# Tuning a minibinder against a SagB-type dehydrogenase domain

The target is a SagB-type dehydrogenase domain from Urinicoccus.

Target sequence: MIQSTFPLTAEENKPVDLIAPDLYTGRESKLPPPVQKVHERDFTVLTQKRKSSRAYSKTIMTRKQLSYILYYSYHLFQDQRSHLPVPTACNSRPLRVYVCILNVLDLEKGIYRYHPQNHSLFLVKRFADAREELKDIFLNQTFILQATCLIGLGANLEAAGYRYPSEAEKFVLLEAGHVGQQIQLSAESLNLASCPIARYEQRLIDQFFESQTSPITYVFSIGNRGNLD

Starting minibinder: SRRRRFVAEFLRQRFDVEVEFVREEETPDRLTLTFRILESGGRLTLVADRDGNAELYQSFPSGYSDQVPNATLRFRPLN

Folding the sequences together gives this model.
């Protein structure tokens, strides 16, 4: 790993949080501890079964299931030293994790931001019905309307590129890939279906998620498995 | 009252939520059971037909409620 080709200064050694502080302004709601009883824990079984699926049923998800997925995808573990469940280039943690809640028990429909350290959701905005917006954003991929939530990975390019500015987009996309795999494996562990979505109307999704300063680069839909498939 | 306790236990088992009974409404074609979520004060409403097909709806203390079912469920016919 190459940190720098030149001697580092005190400013170059600053944690990312000090260079570009991340602000959370909405109402905070703590997530419960991740659900303890899961459908499958064996890595080899999960790896063999993980696949993308759009066959969702209209069944509500629990907050403990959502907590589990977020916890094992982008929670900031505070063991001996802070670390994510995925590699993060230059310790930058450049993803802003947005959650669009569609059908989660005891959690209003809306856009939320996940706080990795607090393991909590901050409300960005509520909505009563987003069917037409979601159809427009996702190019009429209507299976999304049966999902319980969507997870949008926003790119904090300033954080990603503070040490190597020309590599910022690469670092974000690599980390988004890591997180995406964690999301799908975690959903599989709960016997939930998931599907990545990389094609959408960029301006519309960033307006909907209020992510204009951290454009959405990858989306994951999550839902209960449909009975027909 | 057996129905109320049965449904409350189902909600606890399936959705990990503790509830208290609020009201029951019954017509020839439909049974409606309303519960309050103890932790949040939100509500869960179960609407079942005589064949045991049911839809679950949630609403929030803010007054917001969904316009479509939050789950579709199947029970044995209730006696």
């Amino acid at each position: 790993m190459i940190q720098s080709t030149f001697p580092l200064t005190a400013e170059e050694n600053k944690p990312v949080d000090l260079i570009a502080p991340d602000l959370y302004t909405g109402r905070e709601s703590k997530l419960p501890p991740p659900v303890q009883k899961v459908h499958e824990r064996d890595f080899t079984v999960l790896t063999q079964k993980r696949k993308s699926s759009r066959a969702y049923s209209k069944t509500i998800m629990t907050r403990k299931q959502l907590s589990y997925i977020l916890y094992y995808s982008y929670h900031l573990f505070q063991d001996q030293r802070s670390h994510l469940p995925v590699p993060t280039a230059c310790n930058s943690r450049p993803l802003r994790v947005y959650v669009c809640i569609l059908n989660v028990l005891d959690l209003e429909k809306g856009i939320y931001r996940y706080h990795p350290q607090n393991h909590s959701l901050f409300l960005v905005k509520r909505f009563a019905d987003a069917r037409e917006e979601l159809k427009d954003i996702f190019l009429n991929q209507t299976f999304i309307l049966q999902a319980t939530c969507l997870i949008g990975l926003g790119a904090n390019l300033e954080a990603a590129g503070y040490r190597y500015p020309s590599e910022a987009e690469k670092f974000v996309l690599l980390e988004a890939g890591h997180v995406g795999q964690q999301i799908q494996l975690s959903a599989e562990s709960l016997n939930l279906a998931s599907c990545p979505i990389a094609r959408y109307e960029q301006r519309l999704i960033d307006q909907f998620f209020e992510s204009q300063t951290s454009p959405i680069t990858y989306v994951f839909s999550i839902g209960n498995r449909g009975n027909l498939d | 009252s057996r129905r109320r306790r049965f449904v409350a236990e189902f909600l606890r088992q399936r959705f990990d939520v503790e509830v208290e009974f609020v009201r029951e409404e019954e017509t020839p074609d439909r049974l409606t059971l309303t519960f309050r979520i103890l932790e949040s004060g939100g509500r869960l409403t179960l609407v079942a037909d005589r064949d045991g097909n049911a839809e679950l709806y949630q609403s929030f203390p803010s007054g917001y409620s969904d316009q479509v079912p939050n789950a579709t469920l199947r029970f044995r016919p209730l006696n």

Every structure and binding outcome here comes from computation, not from experiment.

## Along the target's backbone

What do Q58K and N70V do to the starting design, our first template? The binder's Gln58 hydrogen-bonds to the backbone of target Val104 and Asp106, while its Asn70 bonds to Ile60 and Asn103. The modelled interaction gets much weaker, with no reliable binding pose. Valine has no polar side chain and lysine cannot accept a hydrogen bond, so either could be responsible.

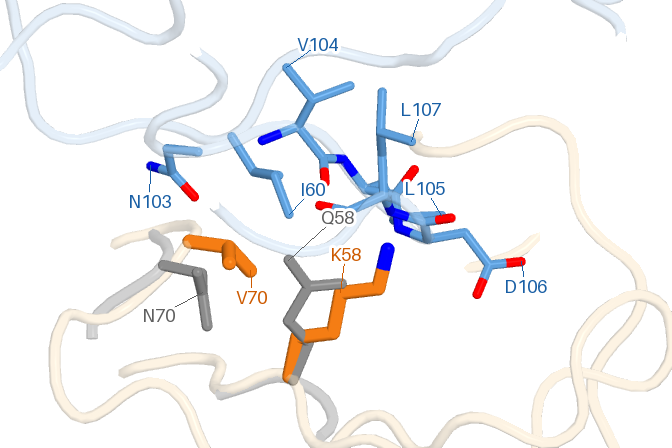
N70V and Q58K overlaid on the template's pose near target Ile60 and Asn103 to Leu107, with old side chains gray, new ones orange and target residues blue. Only one of the repeated predictions is pictured each time, with dashes for its possible hydrogen bonds; a bond that most other predictions lack is treated as absent in the text.

How about S40Y with Q58M? Like Gln58, the binder's Ser40 hydrogen-bonds to target Asp106. The result is a large predicted loss, and the binder cannot be placed with confidence. Tyrosine may be too bulky here, and methionine lacks glutamine's bonding amide.

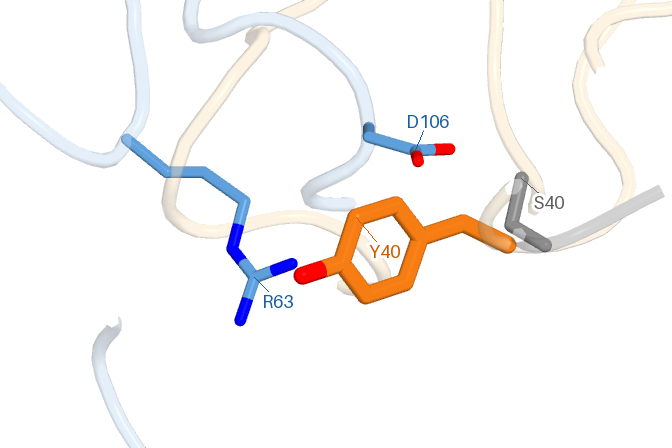
S40Y overlaid on the template's pose beside target Arg63 and Asp106.

## Around the target's Glu108

What happens with F6D and Y64R? Phe6, in the binder's helix, has no lasting target contact, while Tyr64, in a loop, rests on target Ala128 and bonds to its backbone. The predicted effect is positive, and this becomes the template. Asp6 stays off the interface, but Arg64 forms a salt bridge with target Glu108 and lies against the like-charged Arg126. That bridge plausibly outweighs two lost links, from binder Ser62 to Glu108 and binder Asp66 to Lys109, though Asp6 may also contribute.

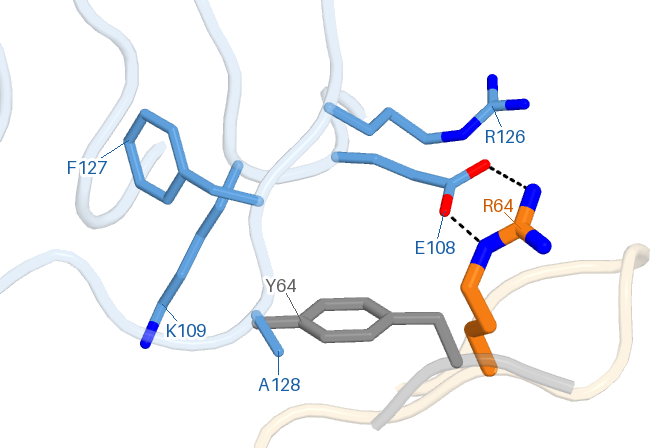
Y64R with target Glu108, Lys109 and Arg126 to Ala128.

Where do Q58E and S62A lead? Besides its backbone bonds, binder Gln58 now leans on target Ile60, while Ser62 only grazes Glu108. The modelled interaction weakens sharply, leaving no trustworthy pose. Glutamate probably suffers from losing the amide's hydrogen-bond donor and bringing negative charge near target Asp106, but its effect is not separated from the alanine's.

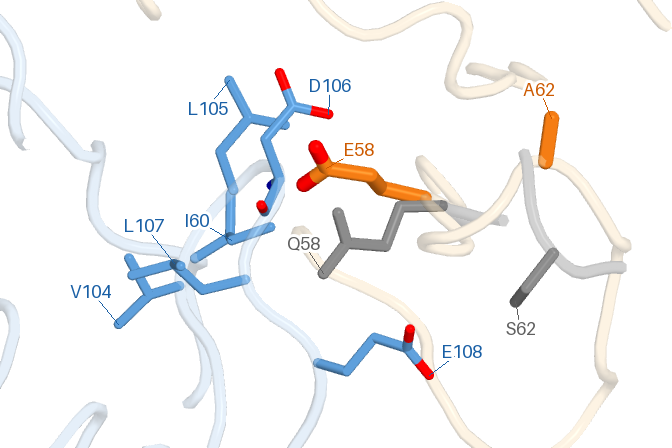
Q58E and S62A overlaid on the template's pose near target Ile60 and Val104 to Glu108.

## The binder's helix and neighboring loops

Next, what of D16E, V17I and F60I? Binder Asp16 forms a salt bridge with target Lys64, Val17 touches Leu105, and Phe60 lies across Asp106, Leu107 and Glu108. The predicted loss is large, and no dependable complex emerges. The first two mutations add just one carbon each, so losing the flat ring is a reasonable suspect.

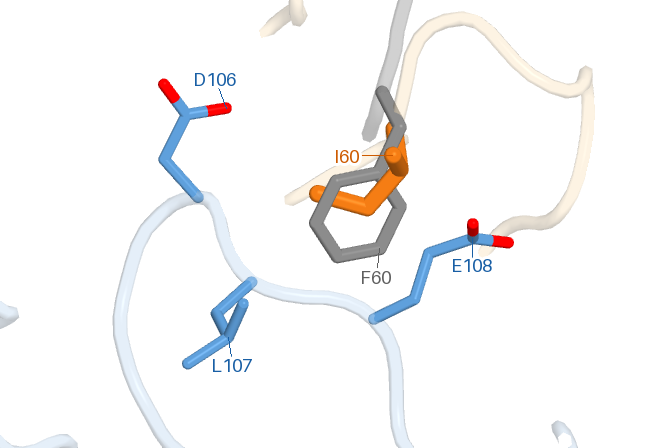
F60I beside target Asp106, Leu107 and Glu108.

How do R14N, D16E and F60H fare? Binder Arg14 brushes target Thr59 and Asn224, Asp16 pairs with Lys64, and Phe60 covers Asp106 to Glu108. The modelled interaction gets weaker. Asn14 skims Thr62, Glu16 touches Lys64 without a salt bridge, and His60 packs only against Glu108. Binder Ser62 regains its bond to Glu108, but the smaller ring and missing bridge likely cost more.

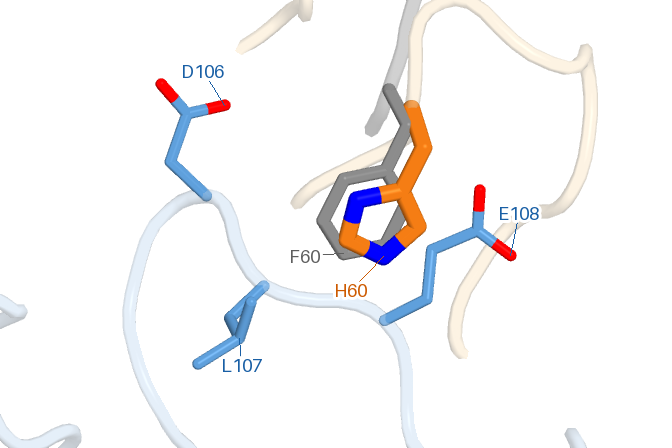
F60H beside target Asp106, Leu107 and Glu108.

What if D16E comes with F15K? At the end of the binder's helix, Phe15 sits on target Thr59 and Ile60, with Asp16 bridging to Lys64. The predicted effect is negative. The pose shifts, Lys15 settles on Leu105, and Glu16 bonds to Thr62. Binder Leu44 leaves Leu105, and Gln58 loses its bond to Val104. The ring and the shorter acid may help hold the binder in register.

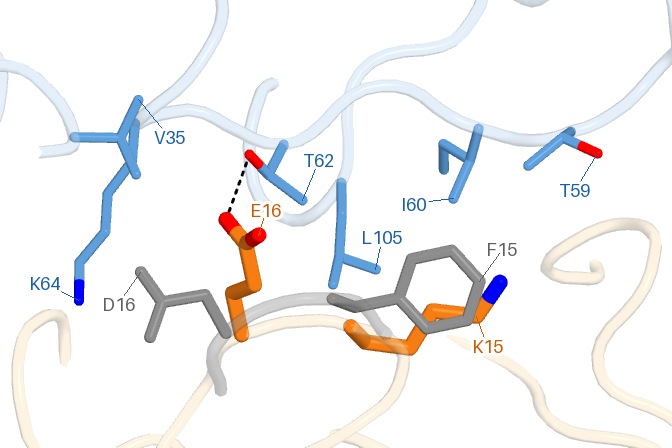
F15K and D16E near target Thr59, Ile60, Thr62, Lys64 and Leu105.

What comes of R14H, D16K and A71N? Binder Arg14 is only lightly engaged, Asp16 pairs with target Lys64, and Ala71, on a strand, rests on Thr59. Together they bring a predicted loss. His14 and Asn71 make no lasting contact, and Lys16 bonds to Lys64 only through its own backbone. Reversing the charge removes the salt bridge, a likely cost, and binder Val17 and Leu44 also slip off Leu105.

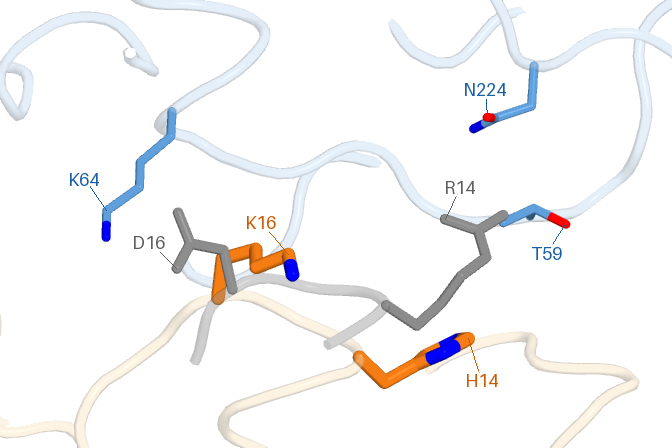
D16K and R14H with target Thr59, Lys64 and Asn224.

## The target's loop from Val104 to Glu108

What do Q58N and R64S change? Binder Gln58 grips this loop's backbone, and Arg64 pairs with its Glu108. The modelled interaction becomes far weaker, and the pose is uncertain. Asparagine keeps the amide but may not reach, while serine gives up the salt bridge.

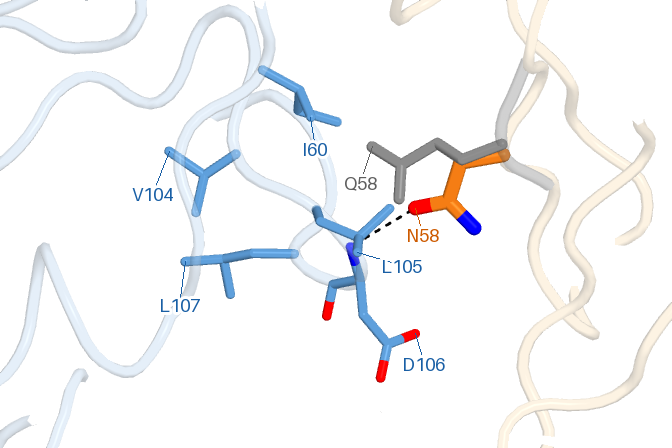
Q58N near target Ile60 and Val104 to Leu107.

How does F60W do alongside R14N? Binder Phe60 spans target Asp106 to Glu108, and Arg14 grazes Thr59 and Asn224. The predicted effect is strongly negative. Trp60 covers the same residues and Asn14 brushes Thr62, but binder Gln58 loses its bond to Val104 and Asn70 its backbone pairing with Ile60. The larger ring may nudge the binder out of alignment.

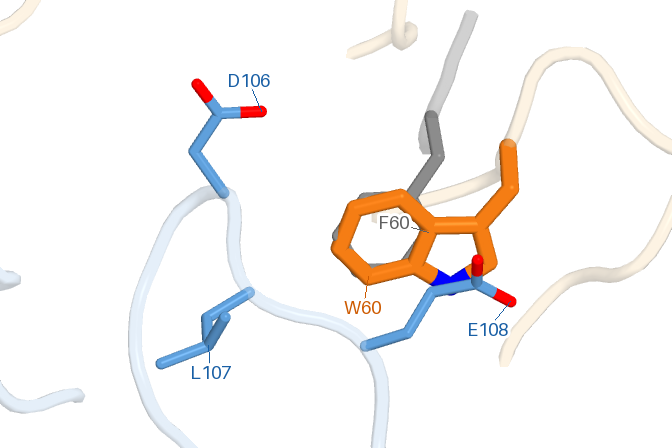
F60W against target Asp106, Leu107 and Glu108.

## The binder's strands and edges

What about A48I and P61A? Neither binder Ala48, on a strand, nor Pro61, in a loop, makes steady contact with the target. There is a predicted gain, and the template takes on both mutations. The new residues stay off the target too, but binder Ser62 recovers its hydrogen bond to Glu108. Removing the adjacent proline may relax the loop, or isoleucine may firm up the fold; the contacts cannot say which.

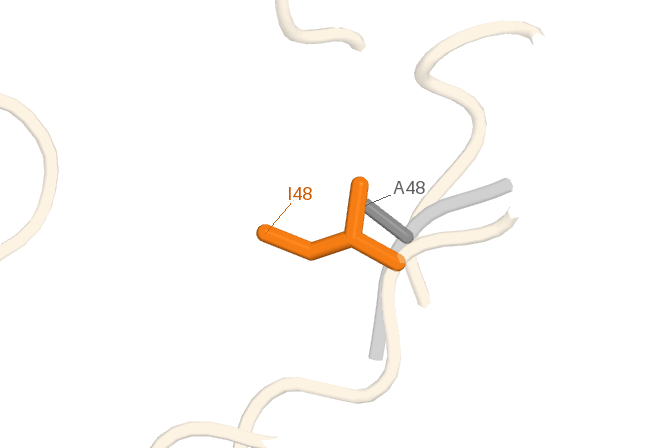
A48I, with no target residue close enough to show.

What follows from L44F and S62A? Leu44, on a binder strand, meets target Leu105, and Ser62 bonds to Glu108. A large predicted loss follows, without a credible pose. Alanine cannot make that bond, and phenylalanine may crowd a space that fits leucine.

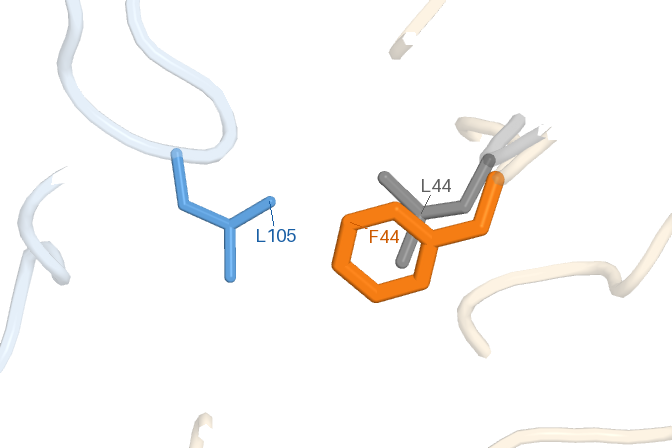
L44F beside target Leu105.

How do D51S, S65A and V68E play out? All sit in binder loops, where Asp51 and Ser65 have no stable target contact and Val68 just brushes target Lys109. The modelled interaction gets stronger, making this the new template. Ser51 and Ala65 remain uninvolved, while Glu68 forms salt bridges with target Lys58 and Arg131. An acid between these basic residues is the likeliest explanation, although it is never tried alone.

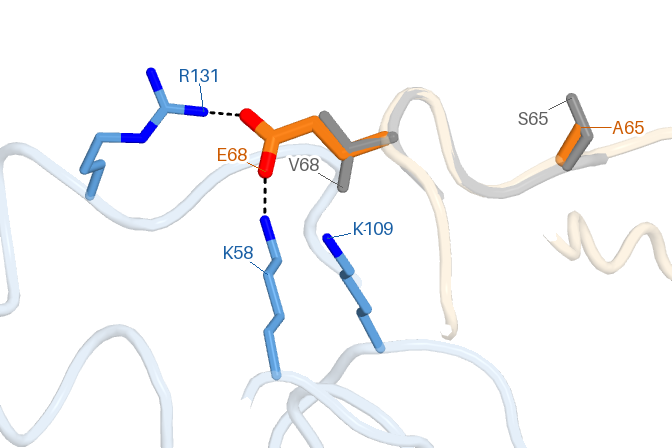
V68E and S65A with target Lys58, Lys109 and Arg131.

## The faces of the target's Ile60 and Leu105

What happens with F15W and F60V? Binder Phe15 now lies on target Ile60 and Leu105, and Phe60 on Asp106 to Glu108. The predicted interaction weakens greatly. Trp15 bonds to Ile60's backbone and touches Thr62 in place of Leu105, while Val60 keeps the same partners. Binder Asp16 no longer packs against Lys64, nor Arg64 against Glu108, suggesting that the changed sizes disturb the wider fit.

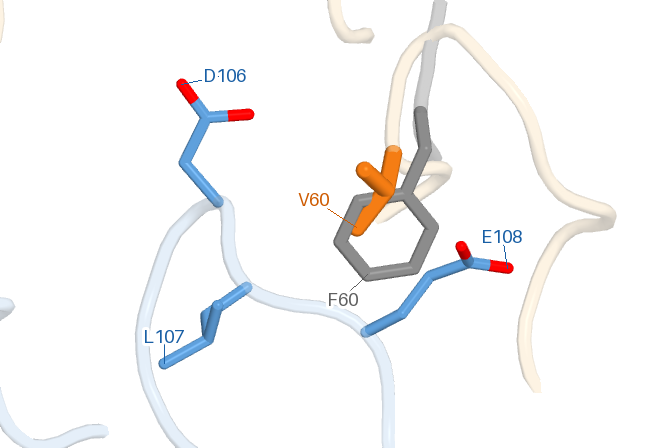
F60V against target Asp106, Leu107 and Glu108.

And F15V with D66N? Binder Phe15 spans target Ile60 and Leu105, while Asp66 only skims Lys109. This step gives a large predicted loss. Asn66 still skims Lys109, but Val15 reaches only Leu105. Binder Gln58 loses its bond to Val104 and Asn70 its backbone pairing with Ile60, so the ring may brace those bonds, though the lost charge could also matter.

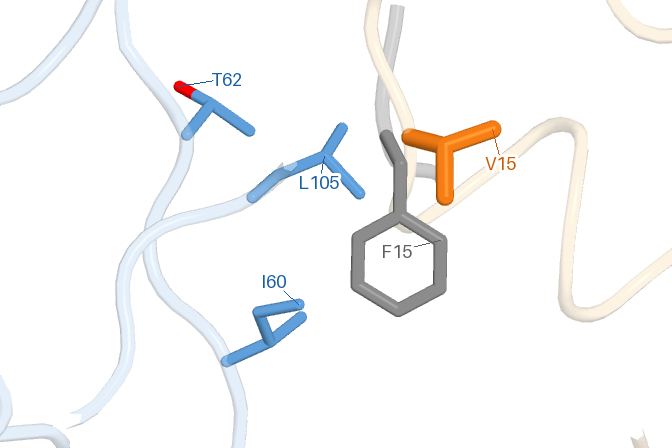
F15V near target Ile60, Thr62 and Leu105.

## What the target wants

The best design carries F6D, A48I, D51S, P61A, Y64R, S65A and V68E. It has a confidently modelled interface and is predicted to bind far better than the start.

Final minibinder: SRRRRDVAEFLRQRFDVEVEFVREEETPDRLTLTFRILESGGRLTLVIDRSGNAELYQSFASGRADQEPNATLRFRPLN

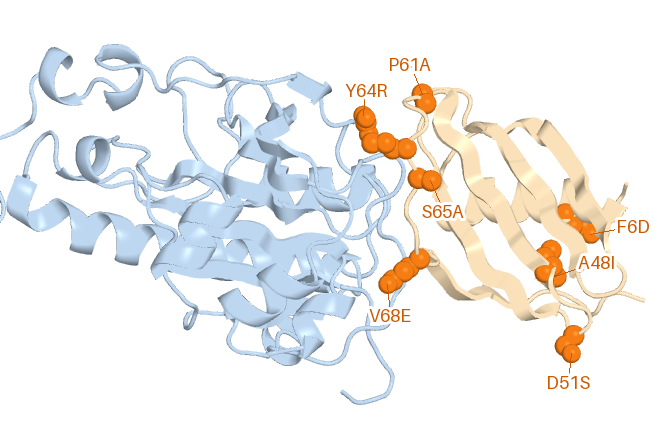
The final complex, with the target pale blue, the binder pale orange and side chains that differ from the start as orange spheres.

The predictions favor a binder that keeps its polar hold on the target's loops: Gln58 on the backbone of Val104 and Asp106, Asn70 on Ile60 and Asn103, Ser40 on Asp106, and Ser62 on Glu108. Around these, they favor phenylalanine at binder positions 15 and 60, with aliphatic Val17 and Leu44 against target Leu105 and a small Ala71 on Thr59.

Matched charges complete the modelled interface: a short acid at binder position 16 for target Lys64, arginine at 64 for Glu108, and glutamate at 68 for Lys58 and Arg131.

Since mutations always come in groups, individual preferences remain inferences. Still, the predictions argue against replacing Gln58, resizing either interface phenylalanine, removing Ser62's hydroxyl, or lengthening or reversing the charge of Asp16. They favor leaving that center intact and adding complementary charges around its rim.